An exposed hydrophobic patch bordered by charges poses a double problem: a partner must cover the nonpolar surface closely while leaving the charged groups either paired or in water. The site considered here, on ribosome-binding factor A from Spirochaetales, spreads such a mixture across helices, strands and loops. The binder is a nanobody, numbered sequentially along its chain rather than by an antibody scheme.

Target sequence: MSEYSGKRLENRILETISTMIVNGMIKNPNLSRFTSITEVDLSSDNANATVYVSCADERGLDKTVRALNSASGFIQTHIAKVLKTRNTPKLLFKADNSFIEGERLNNIIDEAMGRK

Starting nanobody: EVQLVESGGGLVQPGGSLRLSCVGSGRHSNFLSMGWYRQAPGQEPEFLARILFLKITSYADSVKGRFTISRDLAKSTVYLQMDYLKPEDTAVYYCNALGGRYGVEAWGQGTQVTVSS

Backbone model:
Amino acid sequence: MSEYSGKRLENRILETISTMIVNGMIKNPNLSRFTSITEVDLSSDNANATVYVSCADERGLDKTVRALNSASGFIQTHIAKVLKTRNTPKLLFKADNSFIEGERLNNIIDEAMGRK
Amino acid sequence: EVQLVESGGGLVQPGGSLRLSCVGSGRHSNFLSMGWYRQAPGQEPEFLARILFLKITSYADSVKGRFTISRDLAKSTVYLQMDYLKPEDTAVYYCNALGGRYGVEAWGQGTQVTVSS
Repeated sequence: MSEYSGKRLENRILETISTMIVNGMIKNPNLSRFTSITEVDLSSDNANATVYVSCADERGLDKTVRALNSASGFIQTHIAKVLKTRNTPKLLFKADNSFIEGERLNNIIDEAMGRK
Repeated sequence: EVQLVESGGGLVQPGGSLRLSCVGSGRHSNFLSMGWYRQAPGQEPEFLARILFLKITSYADSVKGRFTISRDLAKSTVYLQMDYLKPEDTAVYYCNALGGRYGVEAWGQGTQVTVSS
């Protein structure tokens, strides 16, 4: 039986990285506590994954992306252990600015960050 | 396609507890904000709790200390643990998700919670 499609692998990678962040496994002071992983896009050969990152602190987004990229090898190794994939994709983290729009979401973020 | 499905509602006695679940479909369930609202008949919708980004929680004053929001990333599920329930908590409870790469906003269909002796 097929284990999973490319979409299922993307979801499992997203989930694994998110769990690593929540559990504090990525030890980098530039990784914002307001970080979220919004999408994983696998290449057609599953050799590379682009991982999109959002951060409520817009000034911290670039630092967070750099922190995740500097840990990309460590993260890749952990994914290989958890998902037991034969070939685990190389990771490239990129900023995701596509959903910073919207007054309702921005008000929610401002309240959470104490910027009322 | 994004769908949110609530479950866990029901009838409970005052002082009792319920745990609501909200299951999201696919990777769209990883919205920037996921949370809970409720609406009693003839009342305005009321915000209860949310998780913003991976782990930033906030609560309405009316439920702080009694309700706890949490999530299980492996199951794409957000929970609302409701303790010390009062008749005033009787309402339809809705899961809401907001933001994220593919979604602007999604609402579940609601689950009824009734607190009565």

The nanobody initially lays its CDR2 loop against largely hydrophobic surface, while CDR3 supplies two salt-bridging residues, Arg101 and Glu105. Every structure and every effect on binding described here comes from computation, not experiment. Each round mutates the reference, the best design so far.

Following F53W and K55I in CDR2, the complex shows impaired predicted binding. In the reference, Phe53 lies against the target's Phe34, Ser36, Ile109 and neighbours, while Lys55 only grazes the surface. The variant has no reliable pose. Tryptophan may be too large at 53, though the two changes cannot be separated.

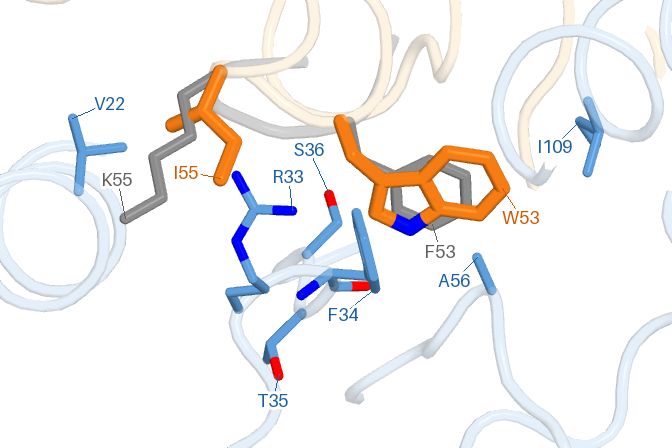
F53W and K55I near target Val22, Arg33, Phe34 and Ser36, with old side chains gray, new ones orange and target residues blue. Only one of the repeated predictions is pictured each time, with dashes for its possible hydrogen bonds; only those that persist from model to model count as bonds in the text.

The L52M, Y102N variant is dropped, being predicted to bind worse. Binder Leu52 normally rests on the target's helical Ile108 and Ile109, and Tyr102 of CDR3 hydrogen-bonds to target Glu39. The new binder cannot be placed with confidence; methionine's flexibility or asparagine's shorter reach could be responsible.

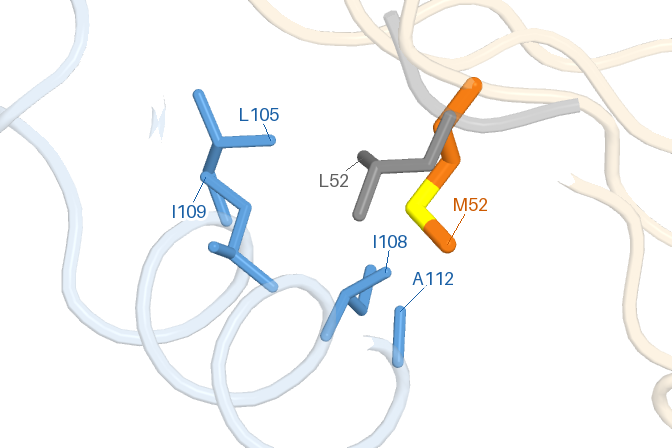
L52M beside target Leu105, Ile108, Ile109 and Ala112.

The L52I, S58A, E105D variant shows reduced binding in the model. Its pose is uncertain. Binder Ser58 has no steady contact to lose, but Leu52 covers two target isoleucines and Glu105 pairs with target Arg104. Aspartate keeps the charge on a chain one carbon shorter, which may strain that pairing.

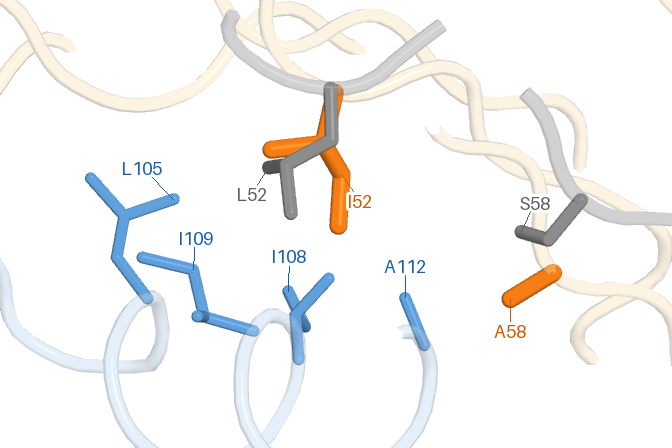
L52I and S58A, with target Leu105, Ile108 and Ile109.

With F53G and K55W, the binder is predicted to bind more strongly and becomes the reference. Gly53 gives up the phenyl ring's contacts and merely brushes target Ser36, while Trp55 packs against target Val22 and Arg33, which lysine hardly reached. An indole suits both an aliphatic group and the flat face of an arginine.

Other contacts shift too. Binder Leu32 gains target Glu101 and Leu105, Leu52 trades target Ile108 for Phe34, and binder Arg27 and Leu73 lose contacts. Removing the ring may let the nanobody settle differently, but the gain belongs to the pair.

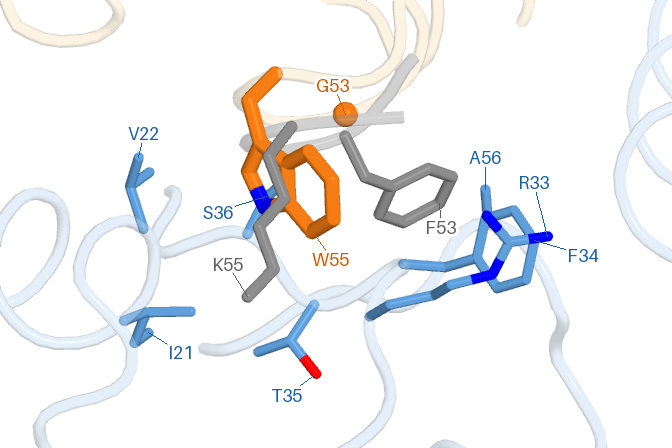
F53G and K55W among target Val22, Arg33, Phe34 and Ser36.

Following G99F and E105Y in CDR3, predicted binding is severely impaired. Binder Gly99 sits just at the edge of target Phe99, Ile100 and Leu105, where a ring may not fit, and tyrosine cannot maintain the salt bridge to target Arg104. No dependable pose emerges.

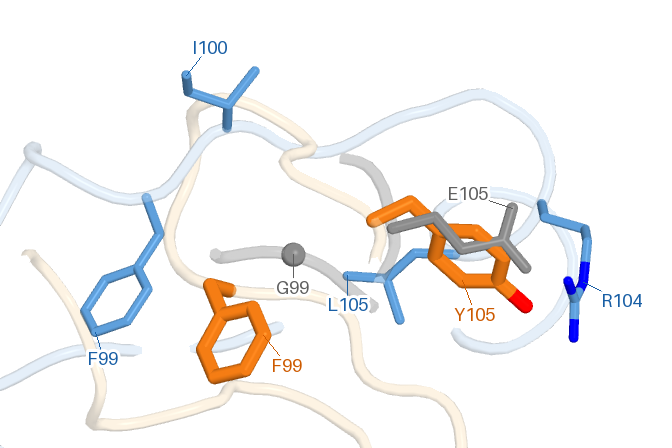
E105Y and G99F, laid onto the earlier pose, with target Phe99, Ile100, Arg104 and Leu105.

The L98R, Y102V variant is set aside, with far weaker predicted binding. Binder Leu98 packs against target Arg104 and Leu105, whereas Tyr102 by now only skims target Ile100. The new arrangement is unresolved, but an arginine at 98 would bring positive charge to a nonpolar contact beside another arginine.

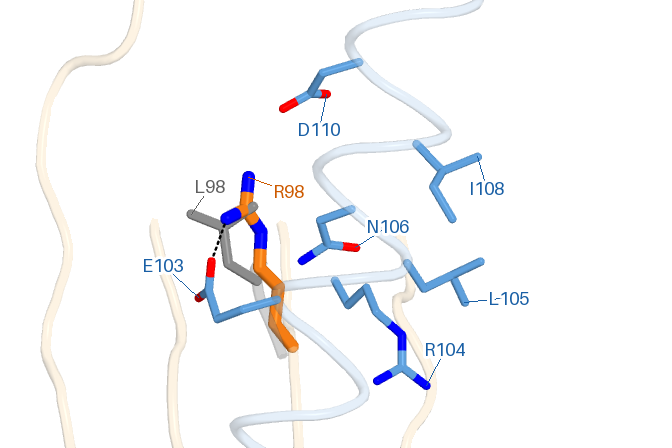
L98R near target Arg104, Leu105 and Ile108.

The L98I, R101K variant shows sharply reduced computed binding. Both mutations look conservative, yet the model finds no convincing placement. Isoleucine branches closer to the backbone than leucine does. Lysine lacks the broad guanidinium of binder Arg101, a residue that pairs with target Asp96, hydrogen-bonds to Ser98 and leans on Phe99.

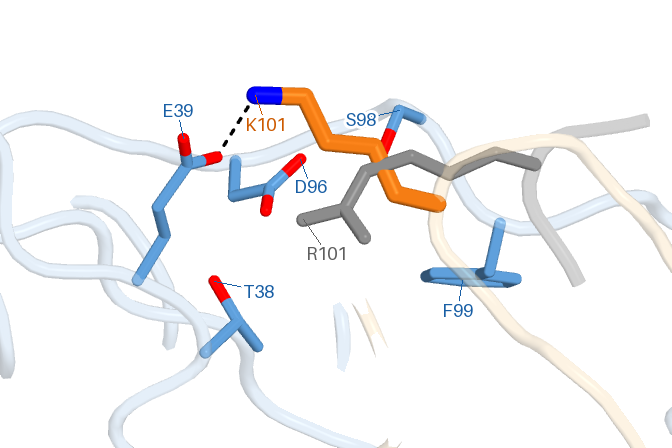
R101K with target Asp96, Ser98 and Phe99.

With G99F and G100A, the binder is expected to bind far more weakly than the reference. Binder Gly100 forms a backbone-to-backbone hydrogen bond with target Ile100. Such close approach may need the small size and conformational freedom of these two glycines, although the variant's geometry is too uncertain to confirm this.

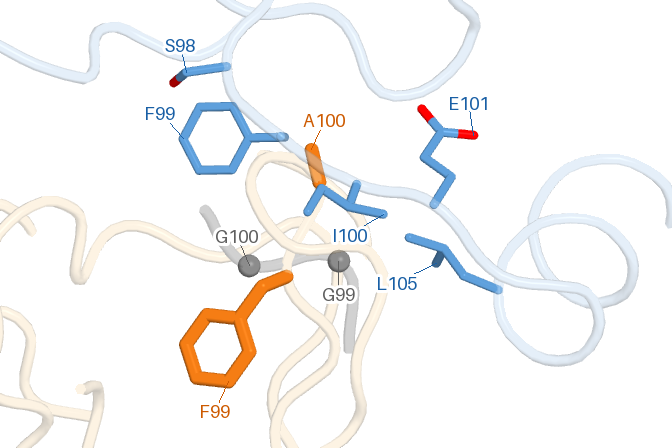
G100A and G99F, laid onto the earlier pose, beside target Phe99, Ile100 and Leu105.

Following L54R and L98Y, the complex shows greatly impaired predicted binding. Leu54 of CDR2 nestles among target Ser18, Ile21, Val22 and Ser36, where arginine would find no compensating charge. Tyrosine adds bulk at the binder's contact with target Leu105. Either could explain the absence of a settled pose.

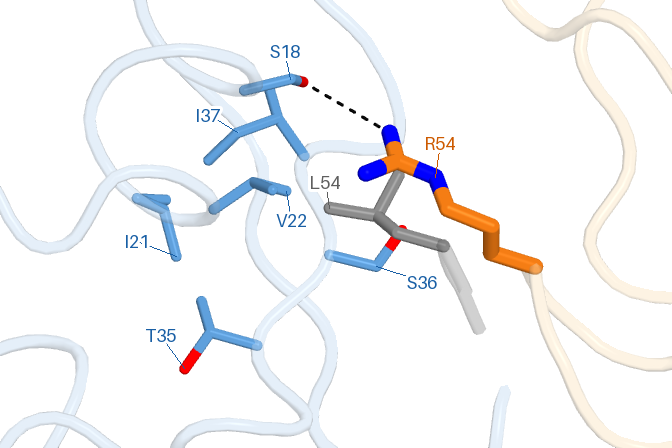
L54R among target Ser18, Ile21, Val22 and Ser36.

The L32V, I56V, V104L variant is discarded, its predicted binding much worse. In the reference, Leu32 of CDR1 meets target Phe99, Glu101 and Leu105; binder Ile56 meets target Arg33 and Phe34; and binder Val104 meets target Ile100 and Gly102. All stay aliphatic, yet the pose becomes unreliable, suggesting that size matters at one or more of them.

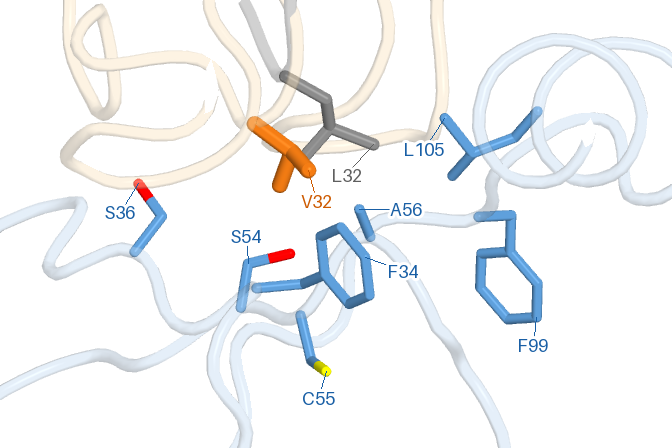
L32V near target Ala56, Phe99 and Leu105.

The N30D, L54F variant shows much reduced binding in the model. Asn30 of CDR1 hydrogen-bonds to the backbone of target Thr38, and aspartate would replace its amide with a charge. Phenylalanine may overfill the hollow that binder Leu54 occupies. No trustworthy structure is available to distinguish these explanations.

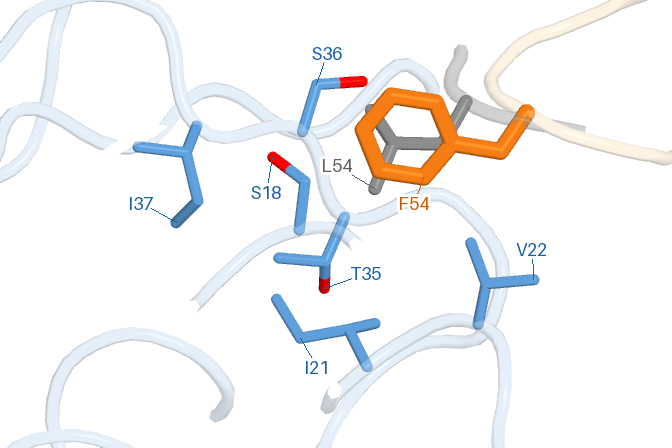
L54F beside target Ser18, Ile21, Val22 and Ser36.

With L32I, R50I and E105R, predicted binding falls far below the reference. Binder Arg50 rests on target Ile108 close to target Arg104, so isoleucine might relieve a repulsion. Arginine at binder position 105, however, would turn a salt bridge into another repulsion, and Leu32 is reshaped as well. The binding mode is left undefined.

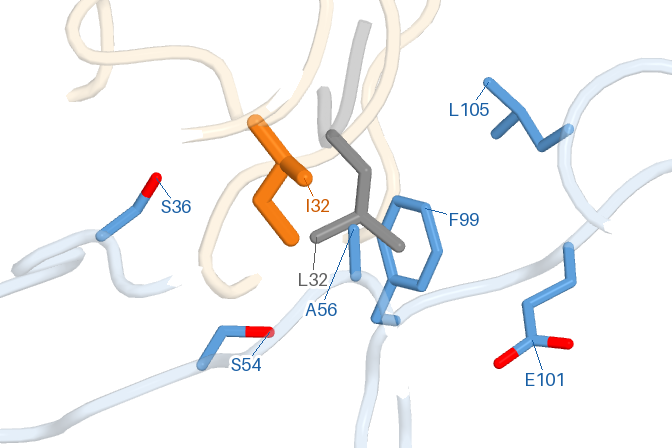
L32I with target Phe99, Glu101 and Leu105.

Following I56R and E105Y, computed binding is heavily impaired. Binder Ile56 lies against target Arg33 and Phe34, so arginine there would confront a like charge, while tyrosine again removes the partner of target Arg104. The model cannot position this variant with any assurance.

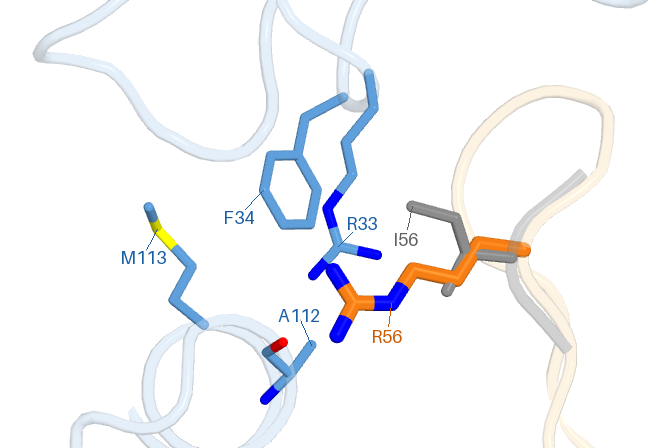
I56R, laid onto the earlier pose, near target Arg33, Phe34 and Ala112.

The W55G, Y102P variant is rejected, being predicted to bind far worse. Glycine removes the indole that covers target Val22 and Arg33. Binder Tyr102 makes little contact, but proline could distort CDR3, so the loss of a credible pose cannot be assigned to the tryptophan alone.

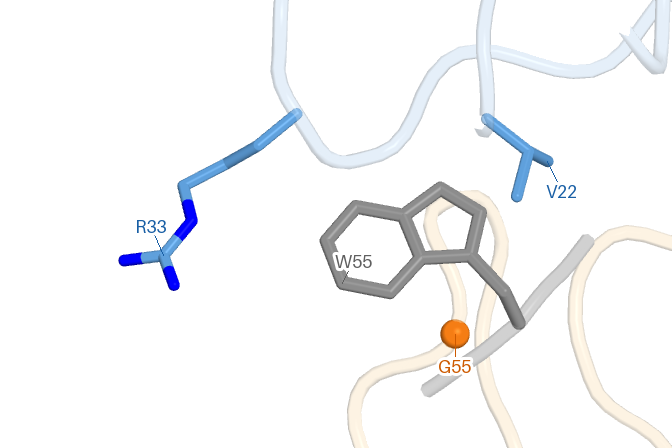
W55G beside target Val22 and Arg33.

The N30S, S33A, I56F variant shows greatly improved predicted binding and becomes the reference. Binder Phe56 meets target Arg33 and Phe34 as isoleucine did, but with a ring that may suit their flat groups better. Binder Ser30 gives up the hydrogen bond to target Thr38, and Ala33, like the serine before it, just grazes target Leu105.

Elsewhere, binder Leu52 exchanges target Ala56 for Ile108, framework Leu73 gains target Ser18 and Thr19, and binder Leu98 leaves target Arg104. These modest shifts do not fully explain so large a gain, and no one mutation can claim it.

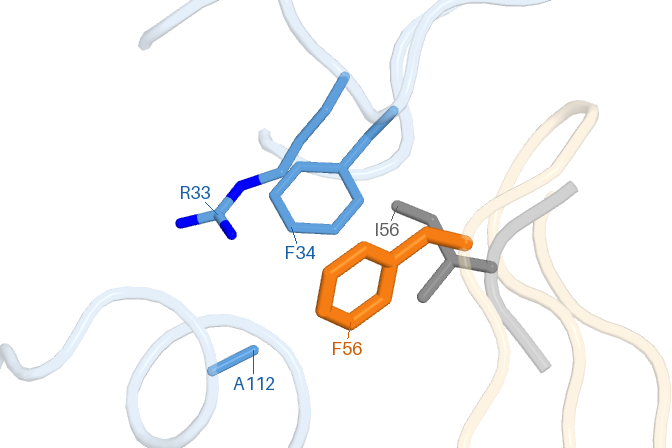
I56F with target Arg33, Phe34 and Ala112.

With L52K and L54T, the binder is expected to bind much more weakly than the reference. Lysine would place a charge among target Phe34, Ile108 and Ile109, and threonine offers less nonpolar surface to target Ile21 and Val22. Two hydrophobic contacts are disturbed together, and no firm pose remains.

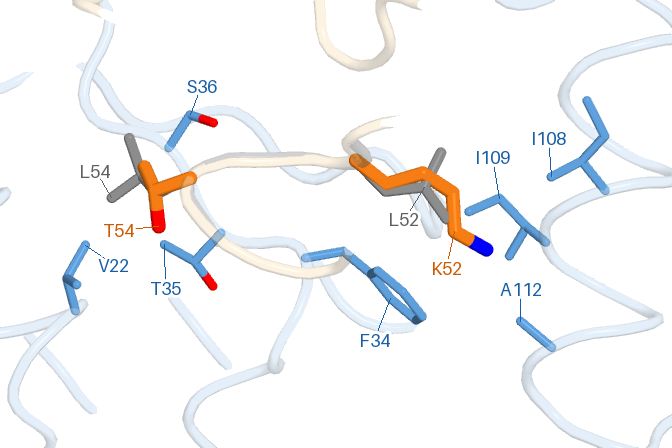
L54T and L52K, laid onto the earlier pose, with target Val22, Phe34, Ile108 and Ile109.

Following L52I and F56W, the complex shows improved predicted binding, and this variant becomes the reference. Binder Ile52 keeps target Phe34 and Ile109 but releases Ile108. Binder Trp56 retains target Arg33 and Phe34 and extends to Ala112, plausibly through its larger ring system. L52I also appeared in an earlier losing round, so its effect may depend on context, or its companions may have decided both outcomes.

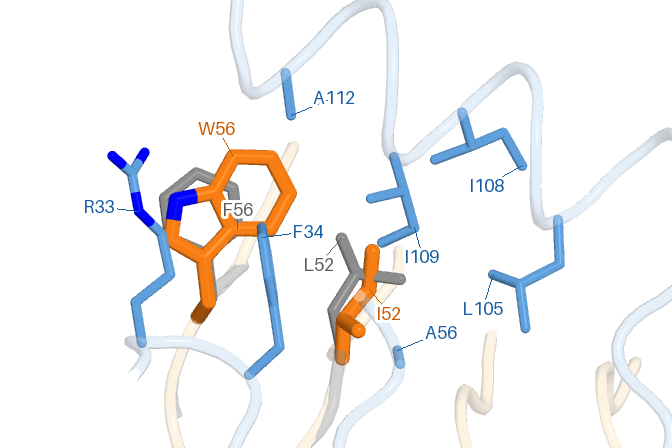
L52I and F56W among target Arg33, Phe34, Ile109 and Ala112.

The R101V, E105D variant is dropped, with far worse predicted binding. Binder Val101 only brushes target Asp96, Ser98 and Phe99, losing arginine's salt bridge and hydrogen bond, and Asp105 makes no steady contact with target Arg104. Binder Leu73 and Val104 also lose some packing. Removing both ion pairs at once is the likely cause.

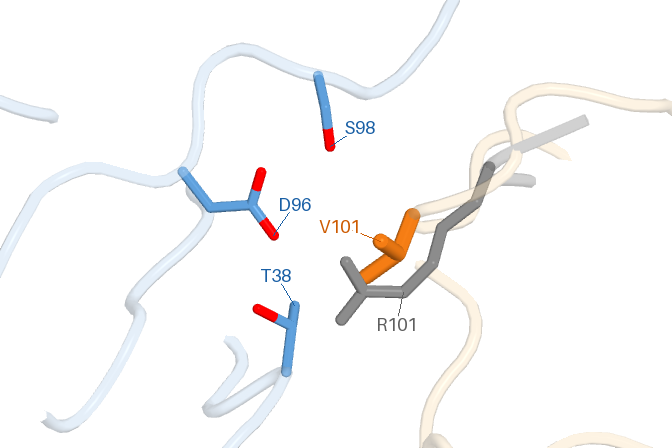
R101V with target Thr38, Asp96 and Ser98, the old binder laid onto the new pose.

The best design overall is therefore the one reached with L52I and F56W. It differs from the start by N30S, S33A, L52I, F53G, K55W and I56W, has a confidently modelled interface, and is predicted to bind far better.

Final nanobody: EVQLVESGGGLVQPGGSLRLSCVGSGRHSSFLAMGWYRQAPGQEPEFLARIIGLWWTSYADSVKGRFTISRDLAKSTVYLQMDYLKPEDTAVYYCNALGGRYGVEAWGQGTQVTVSS

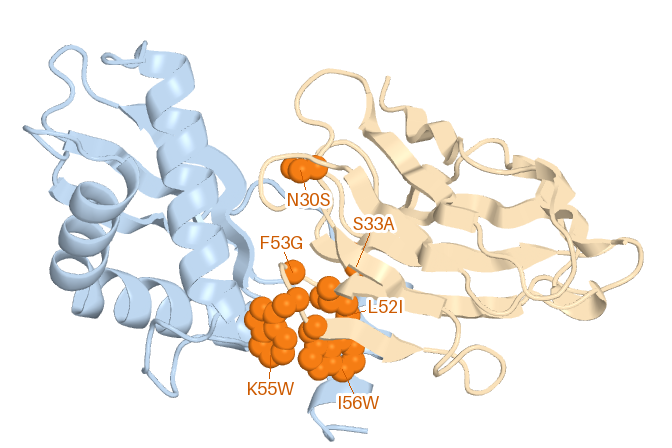
The final complex, with the target pale blue, the binder pale orange and side chains that differ from the start as orange spheres.

For this target, the predictions favor a hydrophobic CDR2: aromatic rings at binder positions 55 and 56 around target Val22, Arg33 and Phe34, accompanied by glycine at 53, leucine at 54 against target Ile21, and leucine or isoleucine at 52 against target Ile109. Binder Leu32 and Leu98 cover target Leu105, and framework Leu73 adds packing on target Ser18, Thr19 and Val22.

In CDR3 they favor glycines at 99 and 100, preserving the backbone bond to target Ile100, along with Arg101 for target Asp96 and Glu105 for target Arg104. They disfavor charge in the nonpolar contacts, bulk at the CDR3 glycines, and shortening or replacing the salt-bridge partners. Because every round changes several residues together, these preferences are inferred from combinations and remain untested one by one.